User: The target is a DUF167 domain-containing protein from the Patescibacteria group. Where does this 86-residue minibinder sit on it?

Target: MYLKILVTPHAKKETLKEIGNNRLQISVKERAERNMANSRVRELVSEHLKVPLTGVRIISGHQNPSKMISVADKYLG

Starting binder: QLSLEEILRRFDASRSEDVRWLARQTRRWLAVNGGGGPPPPDEYNPEPPTIAQLLNAANIIAVDPPPELREAMAQARRHLERLRRQ

A model of the two together, with the target as the first chain:
């Protein structure tokens, strides 16, 4: 399953909002540098979907606020 | 009506990273399923996607595609649906 993620790095608080059509809006406190924001985004998606972190991968947009994420189908119920 | 390959060439020229990614993954699927040999490697996508995964991605991108590619995206989705039914 793929998701479209719109990420706001360096935010005051962490948020995650489902906006329909397999899209999420996510805010993280981490800066975009050194992929720190990317790592936290994966954790938030993993926690939200109750999927192991190894089942969540960024597959496009690593350096872009707009990202595509893959969630391994075997963990989805 | 455009062929799938003509559509993918237009996607390659897009400023949209998602559209270029979709073209790349579609070609990887075609290599595996069309007898074209090993699919081109992809650092963040080690396995080529299934046709169902390509359709899922295409449907997500089609919600708000680059305006100049709206018709090409619609045609791409129809090609992928046809290939899925084979």
């Amino acid at each position: 399953m793929y998701l479209k993620i719109l990420v706001t790095p360096h935010a005051k608080k962490e948020t995650l909002k489902e906006i329909g059509n397999n899209r999420l809006q996510i805010s993280v406190k981490e800066r975009a540098e050194r992929n720190m924001a990317n790592s936290r985004v994966r954790e938030l998606v993993s926690e939200h979907l109750k999927v192991p972190l190894t089942g969540v991968r960024i597959i496009s947009g690593h350096q872009n606020p707009s990202k595509m994420i893959s969630v391994a189908d075997k963990y989805l119920g | 009506q455009l062929s799938l390959e003509e559509i993918l060439r237009r996607f390659d020229a897009s400023r949209s990273e998602d559209v270029r990614w979709l073209a790349r993954q579609t070609r990887r699927w075609l290599a595996v399923n069309g007898g074209g040999g090993p699919p081109p490697p992809d650092e963040y996508n080690p396995e080529p996607p299934t046709i169902a995964q390509l359709l899922n991605a295409a449907n997500i991108i089609a919600v708000d595609p680059p305006p100049e590619l709206r018709e090409a995206m619609a045609q791409a989705r129809r090609h992928l649906e046809r290939l899925r039914r084979q």

Reply: Its second and third helices and the loop between them cover a site made mostly of strands, including the target's Tyr2, Lys4, Arg23 and Ile59. All structures and binding effects here, however plausible, are predictions rather than measurements. Each variant is built from and compared with the template, the best design so far.

User: What happens with isoleucine in place of Tyr44 and arginine in place of Asn56?

Reply: The pair is predicted to diminish binding. In the binder's loop, Tyr44 touches target His62 and hydrogen-bonds through its backbone to target Arg57, while Asn56 in helix 3 bonds to the backbone of target Tyr2. The variant cannot be placed reliably, and neither substitution can be singled out.

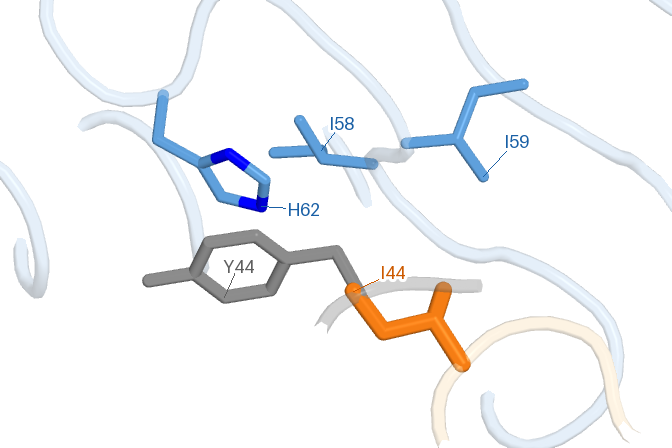
Isoleucine (orange) in place of Tyr44 (gray), with target Ile59 and His62 (blue). Throughout, dashed lines are the polar contacts of just the one model drawn; only those that persist from model to model count as bonds in the text.

User: And glutamine in place of Asp18, with tyrosine in place of Ile60?

Reply: This is predicted to diminish binding greatly. Asp18 in helix 2 forms a salt bridge with target Lys4, and Ile60 in helix 3 rests against target Tyr2, Lys4 and Asn22. No dependable arrangement emerges; lost charge or added bulk could be responsible.

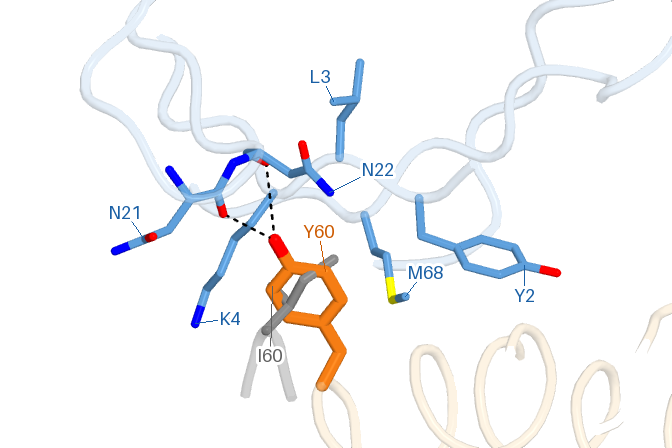
Tyrosine in place of Ile60, with target Tyr2, Lys4 and Asn22.

User: What about leucine in place of Pro48 and proline in place of Val63?

Reply: Predicted binding diminishes sharply. The loop's Pro48 has no consistent target contact, whereas Val63 leans on target Arg23. The new contacts are uncertain, but proline may disturb helix 3, and removing one may loosen the loop.

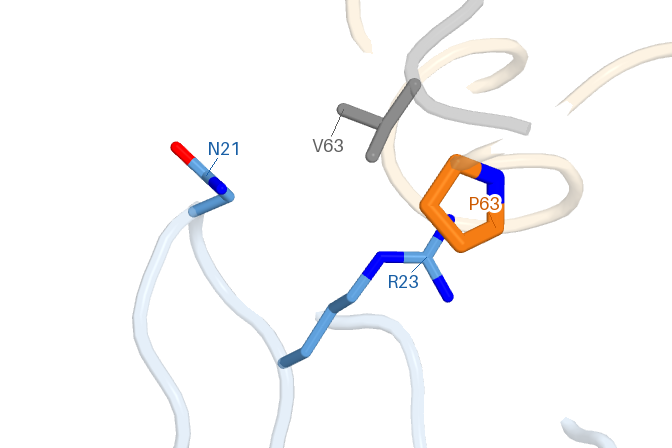
Proline in place of Val63, overlaid on the template's pose, with target Asn21 and Arg23.

User: Serine in place of Asn56?

Reply: Predicted binding stays about level. Serine only grazes target Tyr2, so asparagine's hydrogen bond to that backbone seems dispensable.

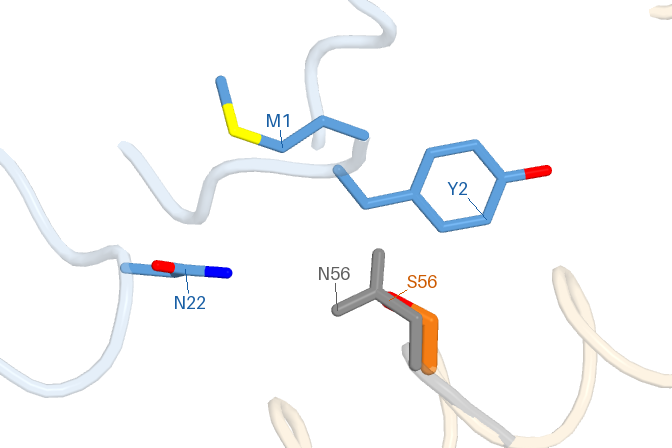
Serine in place of Asn56, with target Met1 and Tyr2.

User: How does leucine in place of Gln53 fare?

Reply: It is predicted to diminish binding severely. Gln53 in helix 3 lies against target Tyr2, and with leucine the binder has no clear placement. This position may need a polar tip or an unbranched stem.

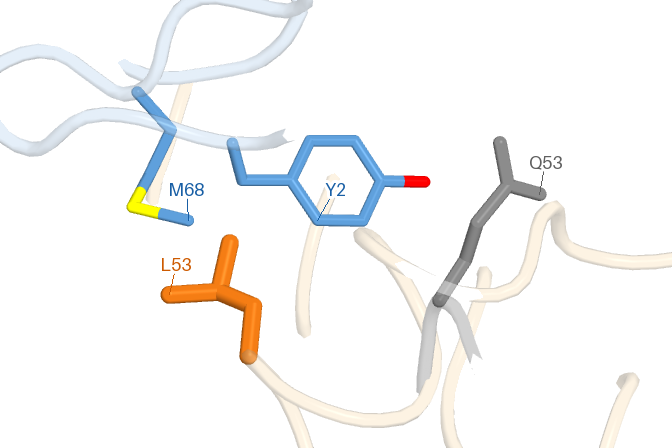
Leucine in place of Gln53, overlaid on the template's pose, with target Tyr2 and Met68.

User: Asparagine in place of Val63?

Reply: Little change in binding is expected. Valine's packing against target Arg23 gives way to glancing contacts with target Asn21 and Arg23, suggesting that a hydrophobic side chain is optional here.

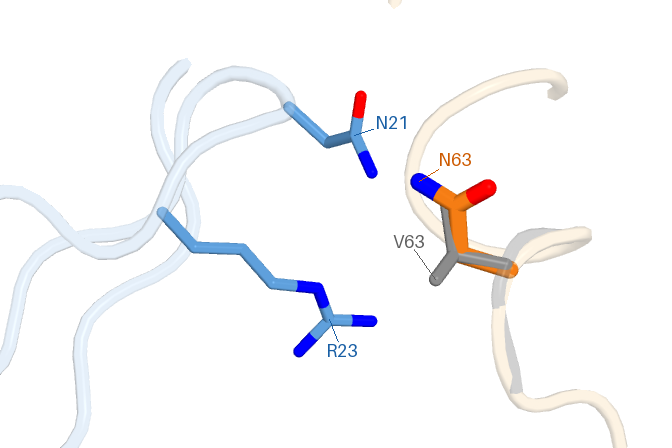
Asparagine in place of Val63, with target Asn21 and Arg23.

User: And asparagine in place of Ile60?

Reply: That is predicted to diminish binding greatly. The complex is too uncertain to read, but a small amide probably cannot reproduce isoleucine's nonpolar packing against target Tyr2 and the stem of Lys4.

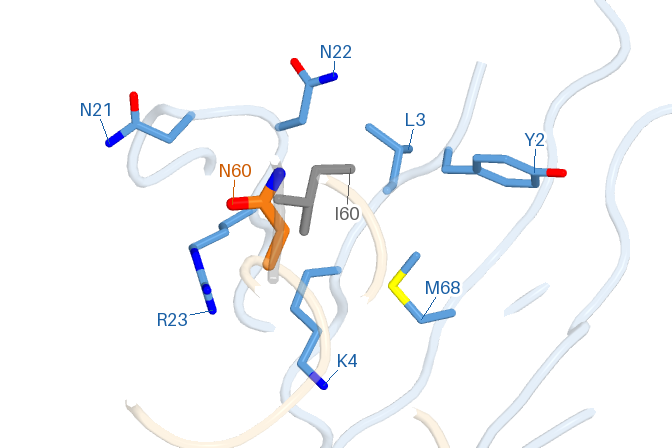
Asparagine in place of Ile60, overlaid on the template's pose, with target Tyr2 and Lys4.

User: Glutamate in place of Ile60?

Reply: It is predicted to diminish binding. Glutamate could in principle pair with target Lys4, but no trustworthy structure supports this. Charge apparently fails to compensate for isoleucine's packing.

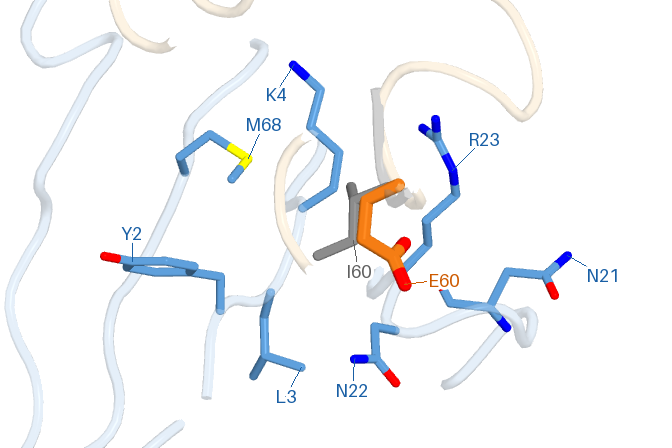
Glutamate in place of Ile60, overlaid on the template's pose, with target Lys4 and Arg23.

User: What of lysine in place of Gln53, plus glutamate in place of Val63?

Reply: Together they are predicted to boost binding, and this variant becomes the template. Lys53 keeps the contact with target Tyr2 and adds a salt bridge to target Asp73. Glu63 still lies against target Arg23 and now pairs with its charge. Both add complementary charge while preserving packing, though their separate contributions are unknown.

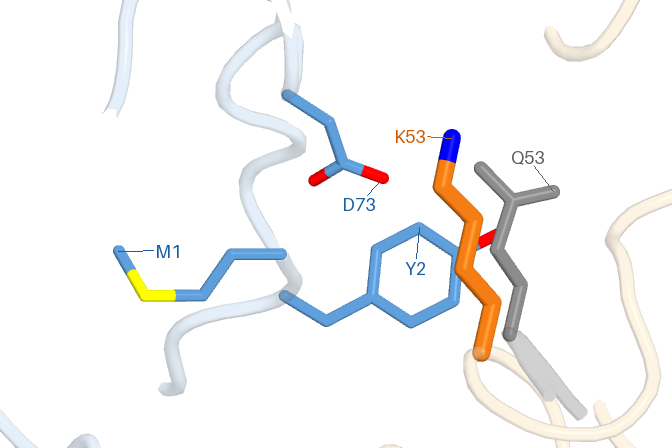
Lysine in place of Gln53, with target Tyr2 and Asp73.

User: Histidine in place of Tyr44?

Reply: Modelled binding diminishes. Histidine still touches target His62, but the backbone hydrogen bond to target Arg57 disappears, perhaps because the loop shifts, and no new bond replaces it.

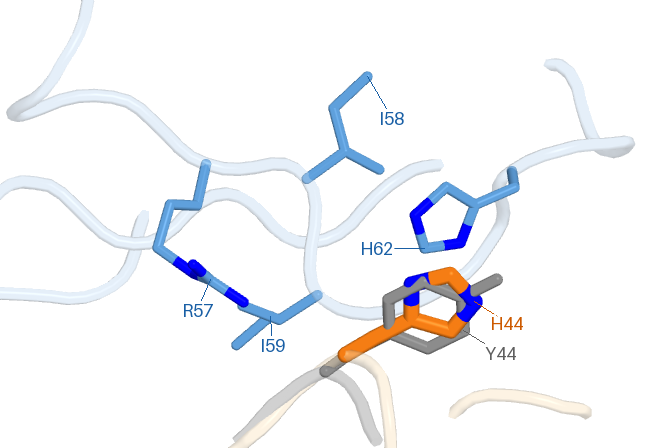
Histidine in place of Tyr44, with target Arg57 and His62.

User: How about histidine in place of Asn59 and leucine in place of Ile60?

Reply: The combination is predicted to diminish binding. Asn59 in helix 3 makes no lasting target contact, while Ile60 in this template supplements its packing with a backbone hydrogen bond to target Arg23. The variant's placement is unresolved. Leucine is also hydrophobic, so shape may matter, although histidine could be the cause.

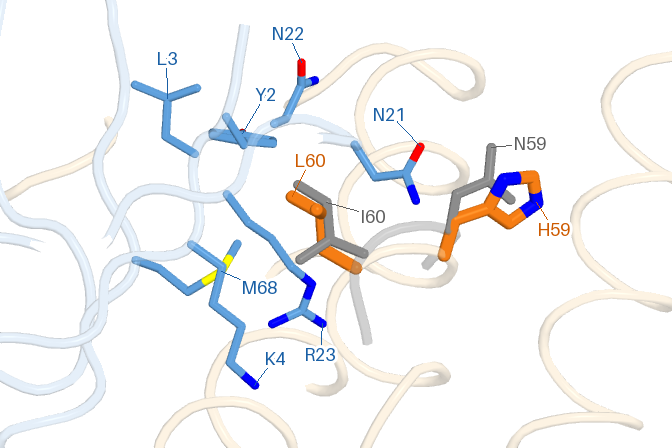
Leucine in place of Ile60 and histidine in place of Asn59, with target Tyr2 and Lys4.

User: Aspartate in place of Glu17, with glutamine in place of Asn56?

Reply: These are predicted to boost binding, and both join the template. Glu17 in helix 2 hydrogen-bonds to target Asn64 and the backbone of target Gly61. The shorter Asp17 stays against Gly61 and bonds through its own backbone to target Ser60. Gln56 loses the bond to target Tyr2, merely brushing it and Met1. These contacts do not clearly explain the gain.

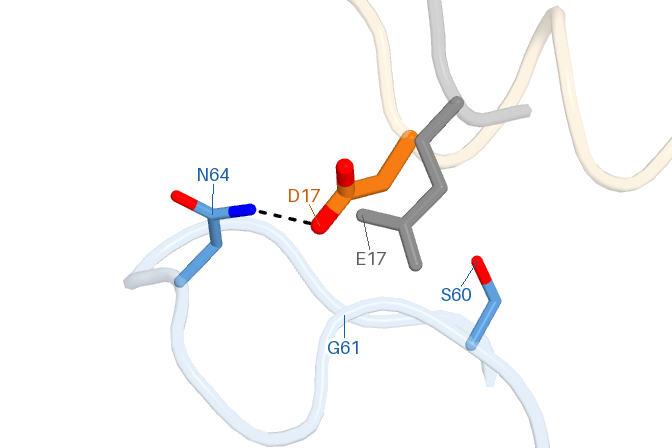
Aspartate in place of Glu17, with target Ser60, Gly61 and Asn64.

User: Glutamine in place of Ile60?

Reply: Computed binding diminishes steeply, leaving no credible docked arrangement. As with asparagine, an amide seems a poor substitute for hydrocarbon against target Tyr2, Lys4 and Asn22.

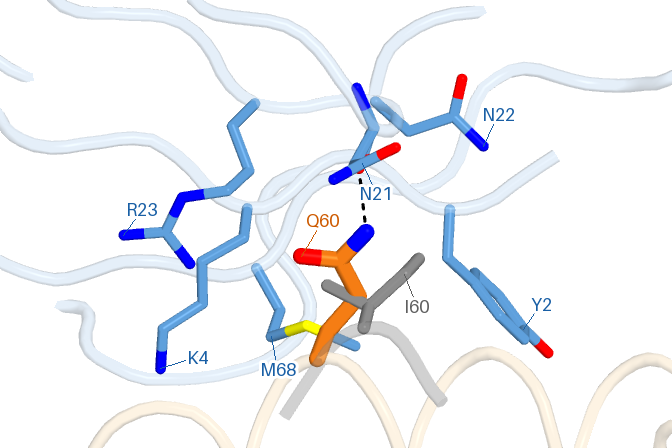
Glutamine in place of Ile60, with target Tyr2, Lys4 and Asn22.

User: What about alanine in place of Trp21 and tyrosine in place of Gln56?

Reply: They are predicted to diminish binding greatly. Trp21 in helix 2 spans target Tyr2, Ile59 and Ser60, whereas Gln56 only skims the surface. Losing the broad ring is a likely cause, but the new geometry is uncertain and tyrosine may also interfere.

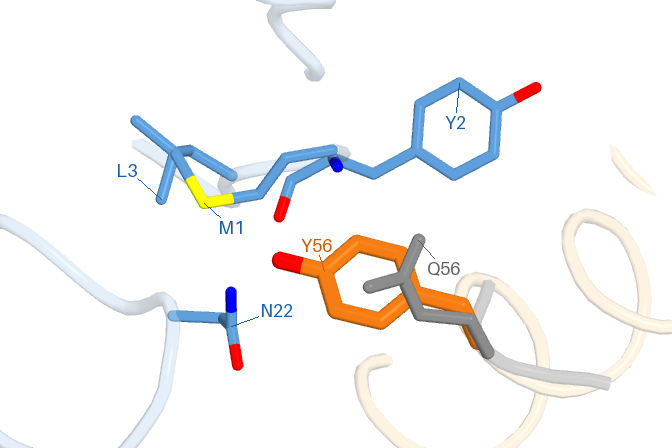
Tyrosine in place of Gln56, overlaid on the template's pose, with target Met1 and Tyr2.

User: Methionine in place of Asn45?

Reply: This substitution is predicted to boost binding and is carried forward. From the loop, asparagine reaches only target Ile59, while methionine also reaches target Tyr2. Its longer, flexible, nonpolar side chain probably covers this hydrophobic patch better.

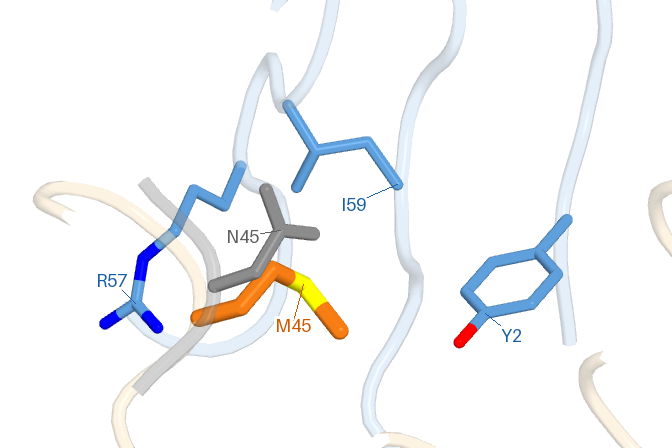
Methionine in place of Asn45, with target Tyr2 and Ile59.

User: Glutamine in place of Glu63?

Reply: Binding is predicted to hold roughly steady, so the template keeps glutamate. Glutamine gives up the salt bridge to target Arg23 but rests against it and target Asn21, whose backbone it hydrogen-bonds. Elsewhere, binder Asp17 and Gln56 gain bonds to target Asn64 and Tyr2 respectively, while bonds from binder Asp17 and Asp18 to target Ser60, and from binder Ile60 to target Arg23, are lost. These changes may cancel out.

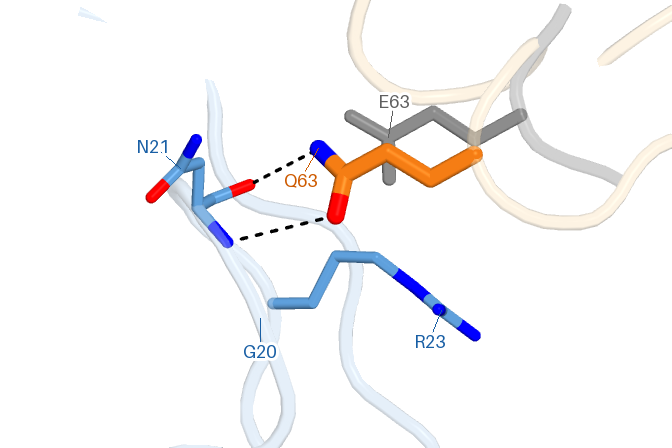
Glutamine in place of Glu63, with target Asn21 and Arg23.

User: And aspartate in place of Tyr44?

Reply: Aspartate is predicted to boost binding and enters the template. It retains tyrosine's current contact with target Ile59 and turns packing against target His62 into a hydrogen bond. The backbone bond to target Arg57 goes, as it does with histidine, but here the new bond may outweigh that loss.

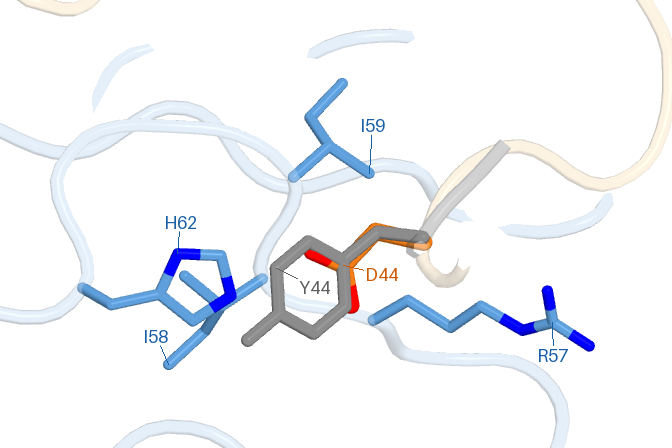
Aspartate in place of Tyr44, with target Arg57, Ile59 and His62.

User: Asparagine in place of Met45, with valine in place of Glu63?

Reply: Restoring these starting residues is predicted to diminish binding substantially. Asn45 touches target Ile59 but misses target Tyr2, and Val63 meets target Arg23 without a salt bridge. This fits methionine's earlier benefit, though valine's share is unclear.

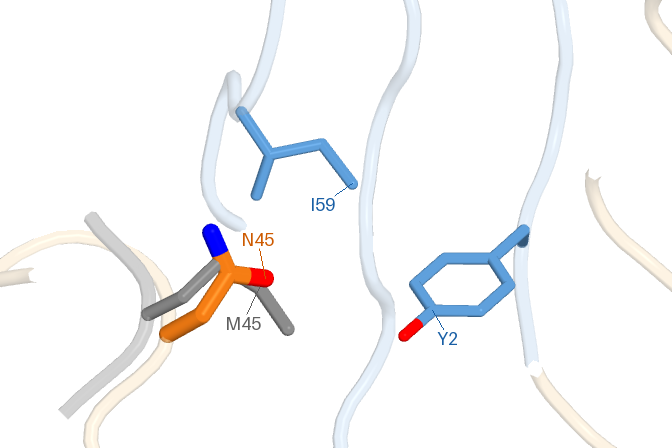
Asparagine in place of Met45, with target Tyr2 and Ile59.

User: Lysine in place of Gln56?

Reply: Lysine is predicted to diminish binding. Glutamine lightly touches target Met1, Tyr2 and Asn22, while lysine holds no stable contact. Such faint contacts explain little; positive charge may be unwelcome here.

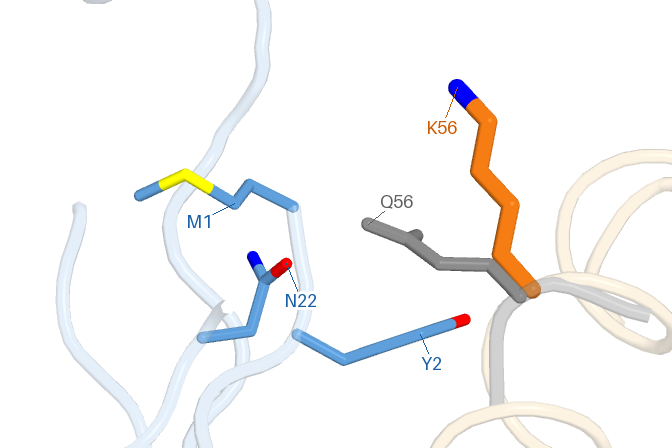
Lysine in place of Gln56, with target Met1, Tyr2 and Asn22.

User: Which design is best overall?

Reply: The template carrying Asp17, Asp44, Met45, Lys53, Gln56 and Glu63. It is predicted to bind far better than the starting design, with a confidently modelled interface.

Final binder: QLSLEEILRRFDASRSDDVRWLARQTRRWLAVNGGGGPPPPDEDMPEPPTIAKLLQAANIIAEDPPPELREAMAQARRHLERLRRQ

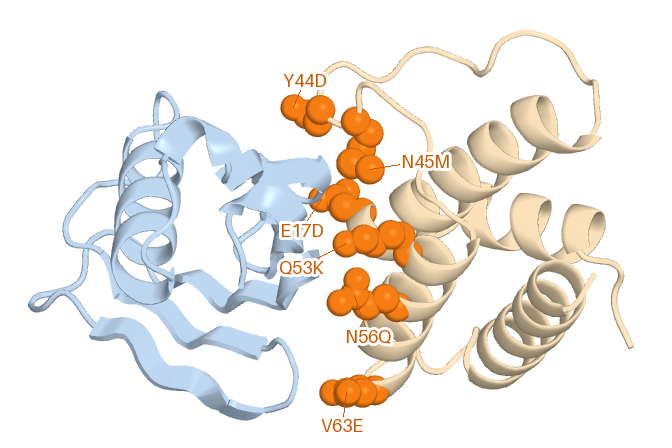
The final complex, with the target pale blue, the binder pale orange and side chains that differ from the start as orange spheres.

User: What does this target want from a binder?

Reply: The predictions favor nonpolar cover over target Tyr2 and Ile59. On the binder, that means a broad aromatic ring at Trp21, a long flexible side chain at Met45, and isoleucine at position 60, with Ala57 also meeting target Tyr2.

Around that core, they favor complementary polar groups: binder Asp18, Lys53 and Glu63 face target Lys4, Asp73 and Arg23 respectively, and binder Asp44 hydrogen-bonds to target His62. Glutamine serves about equally at binder position 63, and the support for Asp17, Asp18, Trp21 and Lys53 comes from contacts and paired substitutions only.

They disfavor polar replacements for binder Ile60, leucine at 53, histidine at 44 and lysine at 56, where modest, neutral polar side chains are tolerated. Proline in helix 3 is also suspect, though it never appears as a lone substitution.